Target, 4-diphosphocytidyl-2-C-methyl-D-erythritol kinase from Actinomycetes: MSEAKNSTPSDRDVLDGTGRHPDEWFAFLDIAGASKWQHPQIVGWFATNADHLSNDWAESLAVRYEAARGMTVSE

Starting binder, an antibody Fv: VH: QVQLVQSGAEVKKPGASVKVSCKASGYTFSNNILNWMRQAPGQGLEWMGWILLFIGDPTYADKFQGRVTFTLDTSISTAYMELSRLRSDDTAVYYCARYDFKSAELTTYWGQGTLVTVSS VL: DVVMTQSPLSLPVTLGQPASISCRSSQSVQNGGGFDFLHWYLQKPGQSPQLLIYLASNRASGVPDRFSGSGSGTDFTLKISRVEAEDVGVYYCMQNFQEPYTFGQGTKLEIK

The two are predicted to dock like this:
Amino acid sequence: MSEAKNSTPSDRDVLDGTGRHPDEWFAFLDIAGASKWQHPQIVGWFATNADHLSNDWAESLAVRYEAARGMTVSE
Amino acid sequence: QVQLVQSGAEVKKPGASVKVSCKASGYTFSNNILNWMRQAPGQGLEWMGWILLFIGDPTYADKFQGRVTFTLDTSISTAYMELSRLRSDDTAVYYCARYDFKSAELTTYWGQGTLVTVSS
Amino acid sequence: DVVMTQSPLSLPVTLGQPASISCRSSQSVQNGGGFDFLHWYLQKPGQSPQLLIYLASNRASGVPDRFSGSGSGTDFTLKISRVEAEDVGVYYCMQNFQEPYTFGQGTKLEIK
Repeated sequence: MSEAKNSTPSDRDVLDGTGRHPDEWFAFLDIAGASKWQHPQIVGWFATNADHLSNDWAESLAVRYEAARGMTVSE
Repeated sequence: QVQLVQSGAEVKKPGASVKVSCKASGYTFSNNILNWMRQAPGQGLEWMGWILLFIGDPTYADKFQGRVTFTLDTSISTAYMELSRLRSDDTAVYYCARYDFKSAELTTYWGQGTLVTVSS
Repeated sequence: DVVMTQSPLSLPVTLGQPASISCRSSQSVQNGGGFDFLHWYLQKPGQSPQLLIYLASNRASGVPDRFSGSGSGTDFTLKISRVEAEDVGVYYCMQNFQEPYTFGQGTKLEIK
């Protein structure tokens, strides 16, 4: 059985692992112009800019960001 | 380290166009944006728009819509800003700038600026 | 457009003394998550602007801790606890909450 923490990190997990709360990471995405990006670009941005972030965590955070910004109609 | 090196100063007549280049060195284009700003002599900074470096998708400030074009040549890591139908009030230093997002801190890299003078 | 208004526009300061610069936005630059999309830049004489403070209160890379930012919503302040000769230049606040992104008029800091 896979651990839910490893696939779907809590805000605390992200803060402890990256040094930043997910909401701050989302503010960085806003500054970077991610509202115009596709999903793979947002995942790739986390992989480039967030040290020690697993791909599963980057995927989860990207989905959260997109939902929080109303990006449910993406190409 | 990342550097942004812009093309040299230009003198243009009203009605002409200018194309300013911004070459990245030490790092490739990636999941990020490049901003274009200008600063008229003795004045403050004005945002002109931005371009997504990995797809070349521009956004222009409404003031410049229809006169400005942002493009990329990714083979030489170079971005371009072209401003057409120049007027004397387009005289300014033009800057390109991008963000660097590290896990501990945020910073920016700015080009050195390109003076464009529009005079008859 | 969001108008950014700085005061003072000219700021002569004695070396070693504190300095404070105000920036007001014509409307809130805070998003739904409580982040203020307000940033401070310094343009030293003959140089390109450099980021000092992002998201109202965070120091950018390499910025000394004598610089601090505060405020939220529409009212923001940049403070320098002890002004040094290298701090001379023009300070701009800038918002990127709403397009077009806009800068304040600038505050020229000089040593008197």

The site is mostly helical. One stretch presents D23, E24, A27, F28, D30, I31 and A32, and another Q41, W45, T48 and N49. K36 and W37 lie between them in sequence, and R20 and D51 sit in flanking loops. Target residues carry no prefix, while binder residues are marked H: (heavy chain) or L: (light chain) and numbered sequentially along each chain. All structures and binding effects here are computed, not measured.

In the starting model, H:F101 lies against F28, I31, A32, W45 and N49, and H:N31 meets W37, Q41 and W45. The light chain covers the helix from D23 to I31. Each design is made from the parent sequence, meaning the best one so far.

Design 1 combines H:F54→Q in CDR-H2 with H:F101→E in CDR-H3. Predicted affinity after these swaps stands far below that of the parent sequence. In the parent, H:F54 rests on W37 and Q41, and H:F101 covers the largely nonpolar patch around F28 and W45. The variant cannot be placed reliably, so its contacts are unknown. Burying a carboxylate on that patch is probably costly, but two rings are removed at once and neither loss is isolated. Both swaps are dropped.

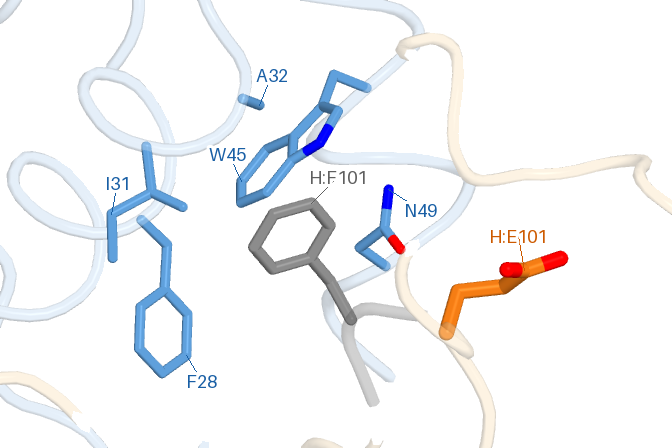
H:F101→E laid onto the parent pose, with the old side chain in gray, the new one in orange, and target F28, I31, A32, W45 and N49 in blue. In every panel, a dashed line is a polar contact in that particular model; some don't hold up in repeat predictions, and the text doesn't count them.

Design 2 makes H:S103→R in CDR-H3. The affinity prediction shows no real departure from the parent sequence. The serine hydrogen-bonds to R20 through its backbone, whereas the arginine only grazes that residue. Neither losing the bond nor bringing a positive charge near R20 seems to matter much, which suggests some tolerance at this position. The parent is unchanged.

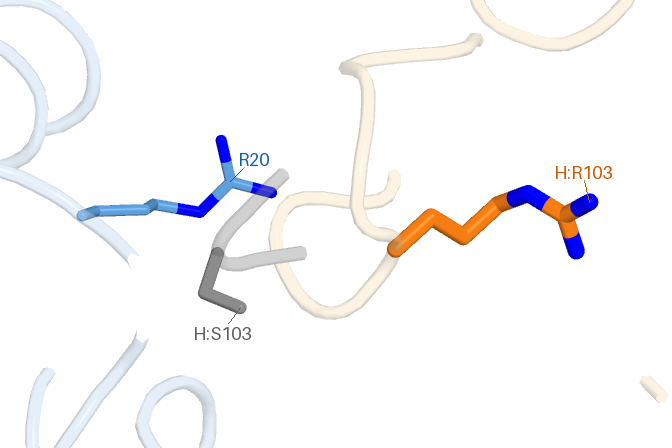
H:S103→R beside target R20, with the old binder laid onto the new pose.

Design 3 pairs H:N32→D in CDR-H1 with L:N31→Y in CDR-L1. Relative to the parent sequence, the pair is predicted to bind about the same. H:D32 gives up a faint contact with W37, and L:Y31 packs against R69, which the asparagine only brushes. Nearby, H:N31 leaves W37 and Q41 for G44, hydrogen-bonding to its backbone instead of that of Q41. These gains and losses may simply cancel. Neither swap is kept.

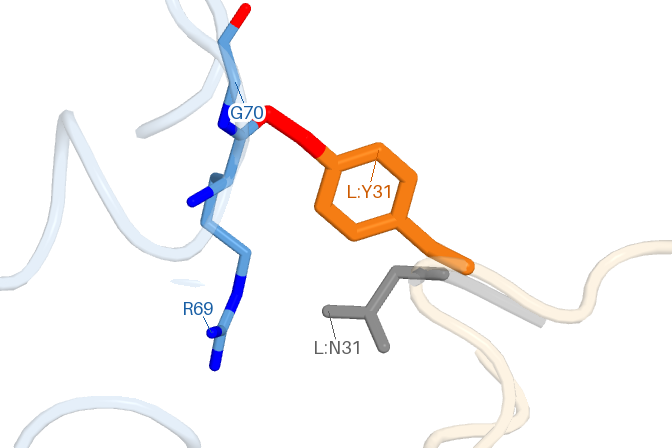
L:N31→Y near target R69 and G70, with the old binder laid onto the new pose.

Design 4 takes H:I33→M in CDR-H1 and H:Y99→L in CDR-H3. Introduce these and the model returns a decline in binding. In the parent, H:I33 sits on A32 and H:Y99 on the adjacent target residue I31, while the variant has no dependable pose. Both replacements are hydrophobic, so shape may be the issue: methionine is more flexible than isoleucine, and leucine lacks the reach and flat face of tyrosine. Either could be responsible, and both are discarded.

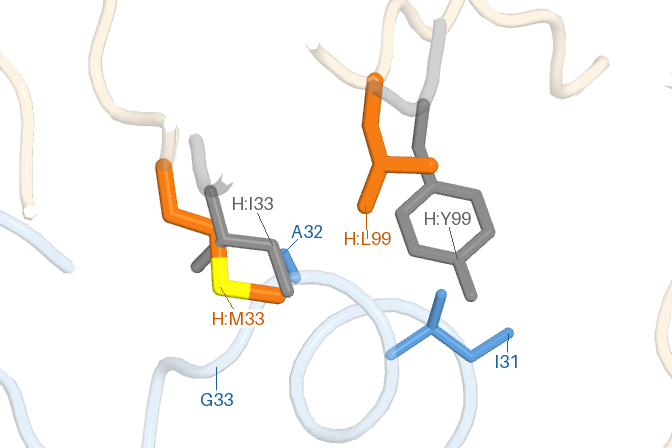
H:I33→M and H:Y99→L with target I31, A32 and G33.

Design 5 is the single swap H:K102→G in CDR-H3. Versus the parent sequence, it is predicted to bind far worse. The lysine makes only glancing contact with N49, yet with glycine the model finds no convincing placement. The contacts do not explain so large a drop. One possibility is that glycine loosens the backbone right beside H:F101, making that ring harder to hold in position. The lysine stays.

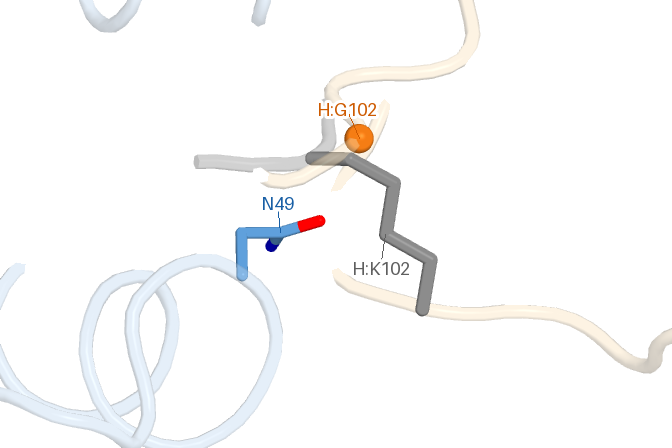
H:K102→G beside target N49.

Design 6 makes H:N31→I in CDR-H1. Modelled affinity after this swap stands above that of the parent sequence. The asparagine contacts W37, Q41 and W45 and hydrogen-bonds to the backbone of Q41. Isoleucine forfeits that bond, keeps the packing and extends it to G44. A surface flanked by tryptophans plausibly suits a nonpolar side chain better than an amide, which must shed water to sit there. H:I31 enters the parent sequence.

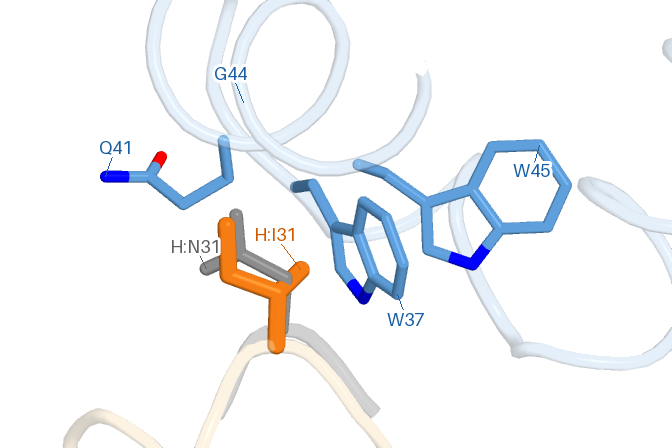
H:N31→I with target W37, Q41, G44 and W45.

Design 7 combines H:F101→Y in CDR-H3 with L:F37→M in CDR-L1. The affinity prediction reads as a decline from the parent sequence. The binder adopts a different pose, in which H:Y101 retains N49 but loses F28, I31, A32 and W45. L:M37 holds D30 but not A27 or I31. The added hydroxyl may fit poorly on the nonpolar patch, or methionine may be a poor substitute for the light-chain ring, and this design cannot separate the two. Both phenylalanines stay.

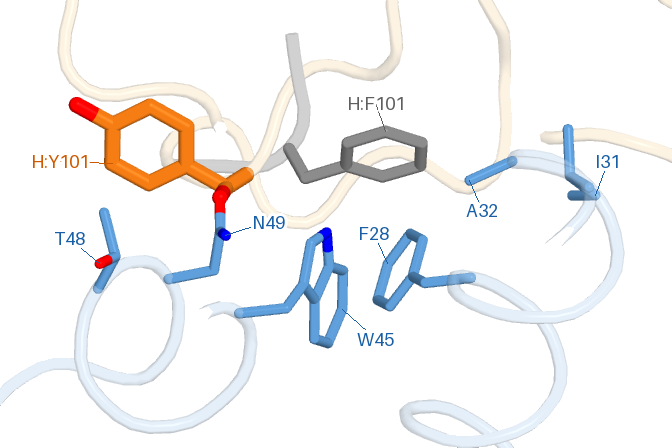
H:F101→Y with target F28, I31, A32, W45, T48 and N49.

Design 8 makes two swaps in CDR-L3, L:N96→Q and L:E99→D. Relative to the parent sequence, it is expected to bind about equally well. The longer glutamine turns a marginal contact with target I31 into packing and a hydrogen bond to its backbone. The shorter aspartate preserves the salt bridge with K36, and H:W50 picks up G33. The extra contacts bring no clear computed benefit, so the swaps are not carried forward.

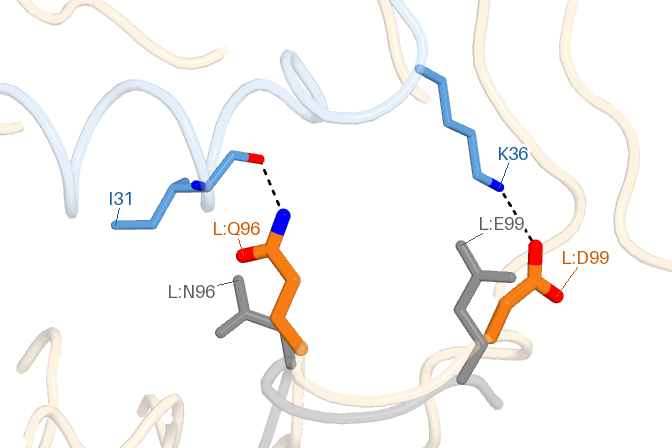
L:N96→Q and L:E99→D with target I31 and K36.

Design 9 takes H:F101→L alone. Make this swap and what follows is a large decline in predicted binding. The parent's ring spans F28, I31, A32, W45 and N49, whereas the leucine variant yields no trustworthy pose. Here the effect belongs to one position. Hydrophobicity alone appears insufficient, and the likely requirement is a broad, flat ring that can reach both F28 and W45. The swap is rejected.

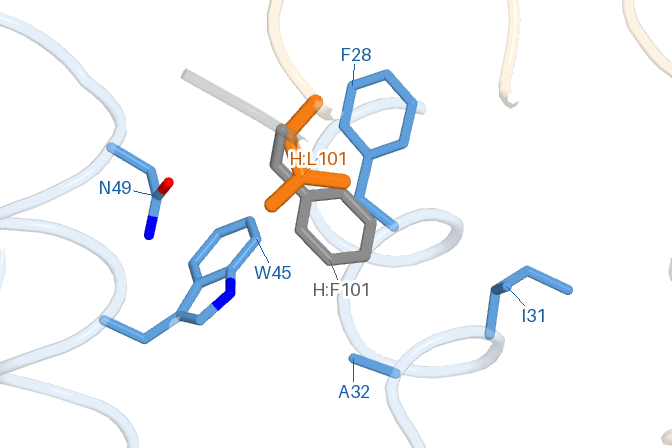
H:F101→L with target F28, I31, A32, W45 and N49.

Design 10 pairs H:I31→F in CDR-H1 with H:A104→G in CDR-H3. Versus the parent sequence, it binds better in the model. H:F31 meets the same W37, Q41, G44 and W45 as the isoleucine, and H:G104 keeps the backbone hydrogen bond to R20. Elsewhere, L:L55 loses contact with target I31. An aromatic ring may fit the tryptophans more closely, or glycine may let the loop relax, but the contacts do not reveal which matters. Both swaps join the parent sequence.

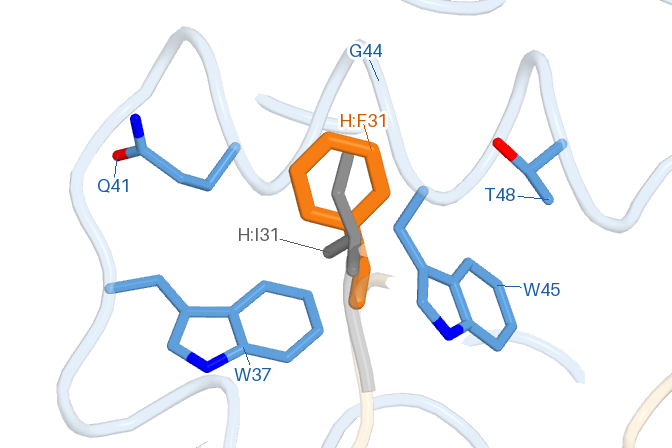
H:I31→F with target W37, Q41, G44, W45 and T48.

Design 11 combines H:I55→D in CDR-H2 with H:S103→G in CDR-H3. Computed affinity after these swaps falls below that of the parent sequence. Neither residue at H:55 has a lasting target contact. H:S103, which in this parent skims N49 and D51, loses even that as glycine, and H:L52 comes away from G33 and K36. The cost may be indirect, from a new charge disturbing CDR-H2 or from added flexibility in CDR-H3. The parent stands.

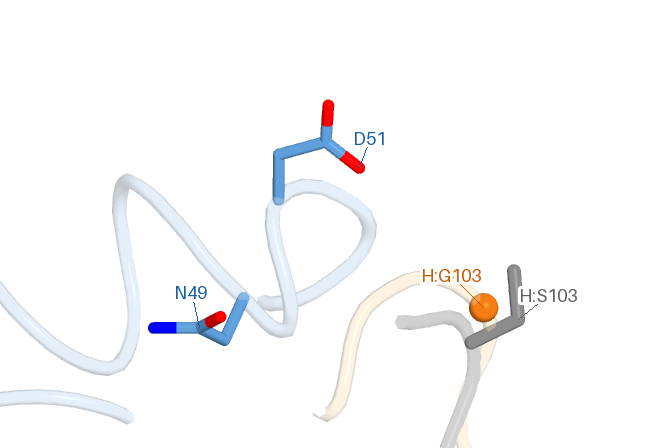
H:S103→G near target N49 and D51.

Design 12 makes H:F101→N and H:S103→N, both in CDR-H3. The affinity estimate is a steep decline from the parent sequence. No reliable complex emerges to compare with the parent's ring packing at H:101 or its light contacts at H:103. A small polar amide is probably a poor match for F28 and W45. That agrees with the sensitivity of H:101 in design 9, although the second swap may contribute. Neither is retained.

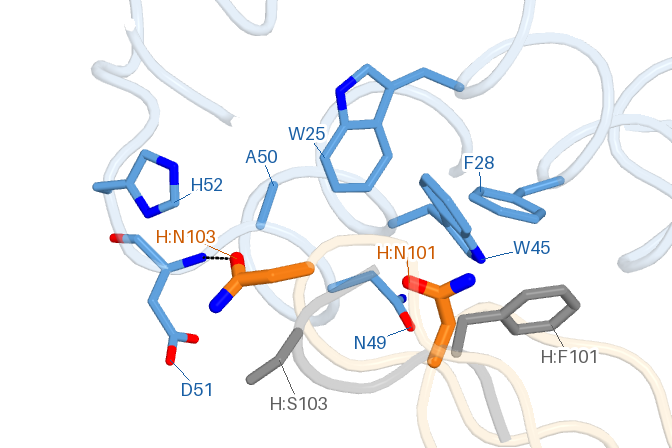
H:F101→N and H:S103→N with target residues including W25, F28, W45, N49 and D51.

Design 13 pairs H:F31→H in CDR-H1 with L:Y54→F in the light-chain framework. Relative to the parent sequence, it is predicted to bind far worse. In the parent, H:F31 lies on W37, Q41, G44 and W45, and L:Y54 leans on F28. The variant's placement is too uncertain to read. Histidine is more polar than phenylalanine, but the starting design holds its pose with asparagine here, so polarity is an incomplete explanation. Removing the tyrosine hydroxyl may also matter. Both swaps are set aside.

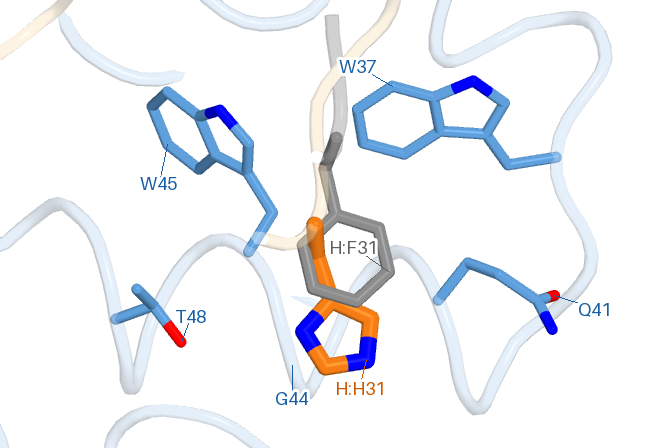
H:F31→H with target W37, Q41, G44, W45 and T48.

Design 14 takes H:F101→L in CDR-H3 with L:F37→R in CDR-L1. Introduce the pair and predicted binding drops sharply. In the parent both rings touch target I31, with L:F37 also covering A27 and D30, but the variant settles into no credible pose. Arginine could in principle pair with D30, yet there is no sign of a rescue. Since H:F101→L is already very damaging alone in design 9, the arginine's own effect is unknown. The parent is kept.

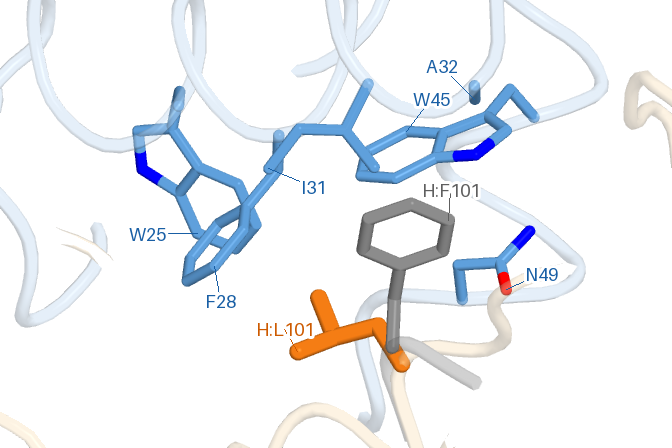
H:F101→L with target W25, F28, I31, A32, W45 and N49.

Design 15 combines H:I33→L in CDR-H1 with L:F35→I in CDR-L1. Versus the parent sequence, it is computed to bind better. H:L33 still rests on A32, and L:I35 still covers D23, E24 and A27, so that contact seems not to need a ring. The new bonds appear in CDR-H3. H:K102 hydrogen-bonds to the backbone of T48 and, through its own backbone, to N49, while H:S103 forms a backbone-to-backbone bond with N49. The reshaped side chains may let this loop seat more closely, though neither can be credited alone. Both are carried forward.

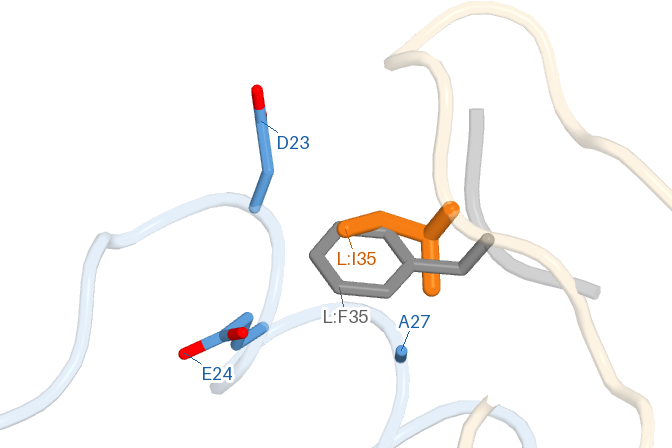
L:F35→I with target D23, E24 and A27.

Design 15 is the best overall, with predicted binding far better than that of the start. It carries H:N31→F, H:I33→L, H:A104→G and L:F35→I, and its interface is modelled with confidence.

Final sequence: VH: QVQLVQSGAEVKKPGASVKVSCKASGYTFSFNLLNWMRQAPGQGLEWMGWILLFIGDPTYADKFQGRVTFTLDTSISTAYMELSRLRSDDTAVYYCARYDFKSGELTTYWGQGTLVTVSS VL: DVVMTQSPLSLPVTLGQPASISCRSSQSVQNGGGIDFLHWYLQKPGQSPQLLIYLASNRASGVPDRFSGSGSGTDFTLKISRVEAEDVGVYYCMQNFQEPYTFGQGTKLEIK

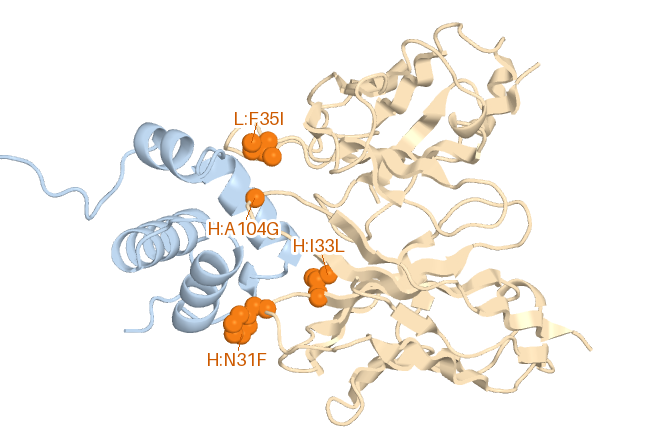
The whole final complex, with the target in pale blue, the binder in pale orange and the side chains that differ from the start as orange spheres.

Against this target, the predictions favor a nonpolar core built on phenylalanine at H:101, spanning F28, I31, A32, W45 and N49. Around it in the final model are H:Y99 and L:F37 on target I31, H:L33 on A32, and H:L106, L:Y54 and L:L55 on F28. At H:31, facing W37 and Q41, they favor a hydrophobic side chain: isoleucine helps on its own, and phenylalanine does better still when accompanied by H:G104. Branched aliphatic residues, leucine at H:33 and isoleucine at L:35, are favored as a pair.

The favored rim is polar. H:K102, H:S103 and H:G104 hydrogen-bond along T48, N49 and D51, largely through backbone atoms, and H:G104, L:Y54 and L:N58 hold R20. On the CDR-H2 side, H:W50 and H:L52 cover K36.

The predictions argue most directly against leucine at H:101 and glycine at H:102, and every other design that replaces H:F101 also fares worse. They disfavor H:M33 with H:L99, H:D55 with H:G103, and H:H31 with L:F54, though these are known only as pairs. Added contacts from L:Y31 or L:Q96 bring no evident gain in the pairs tried. What the models reward is keeping the central ring and its neighboring lysine while refining the nonpolar fit around them.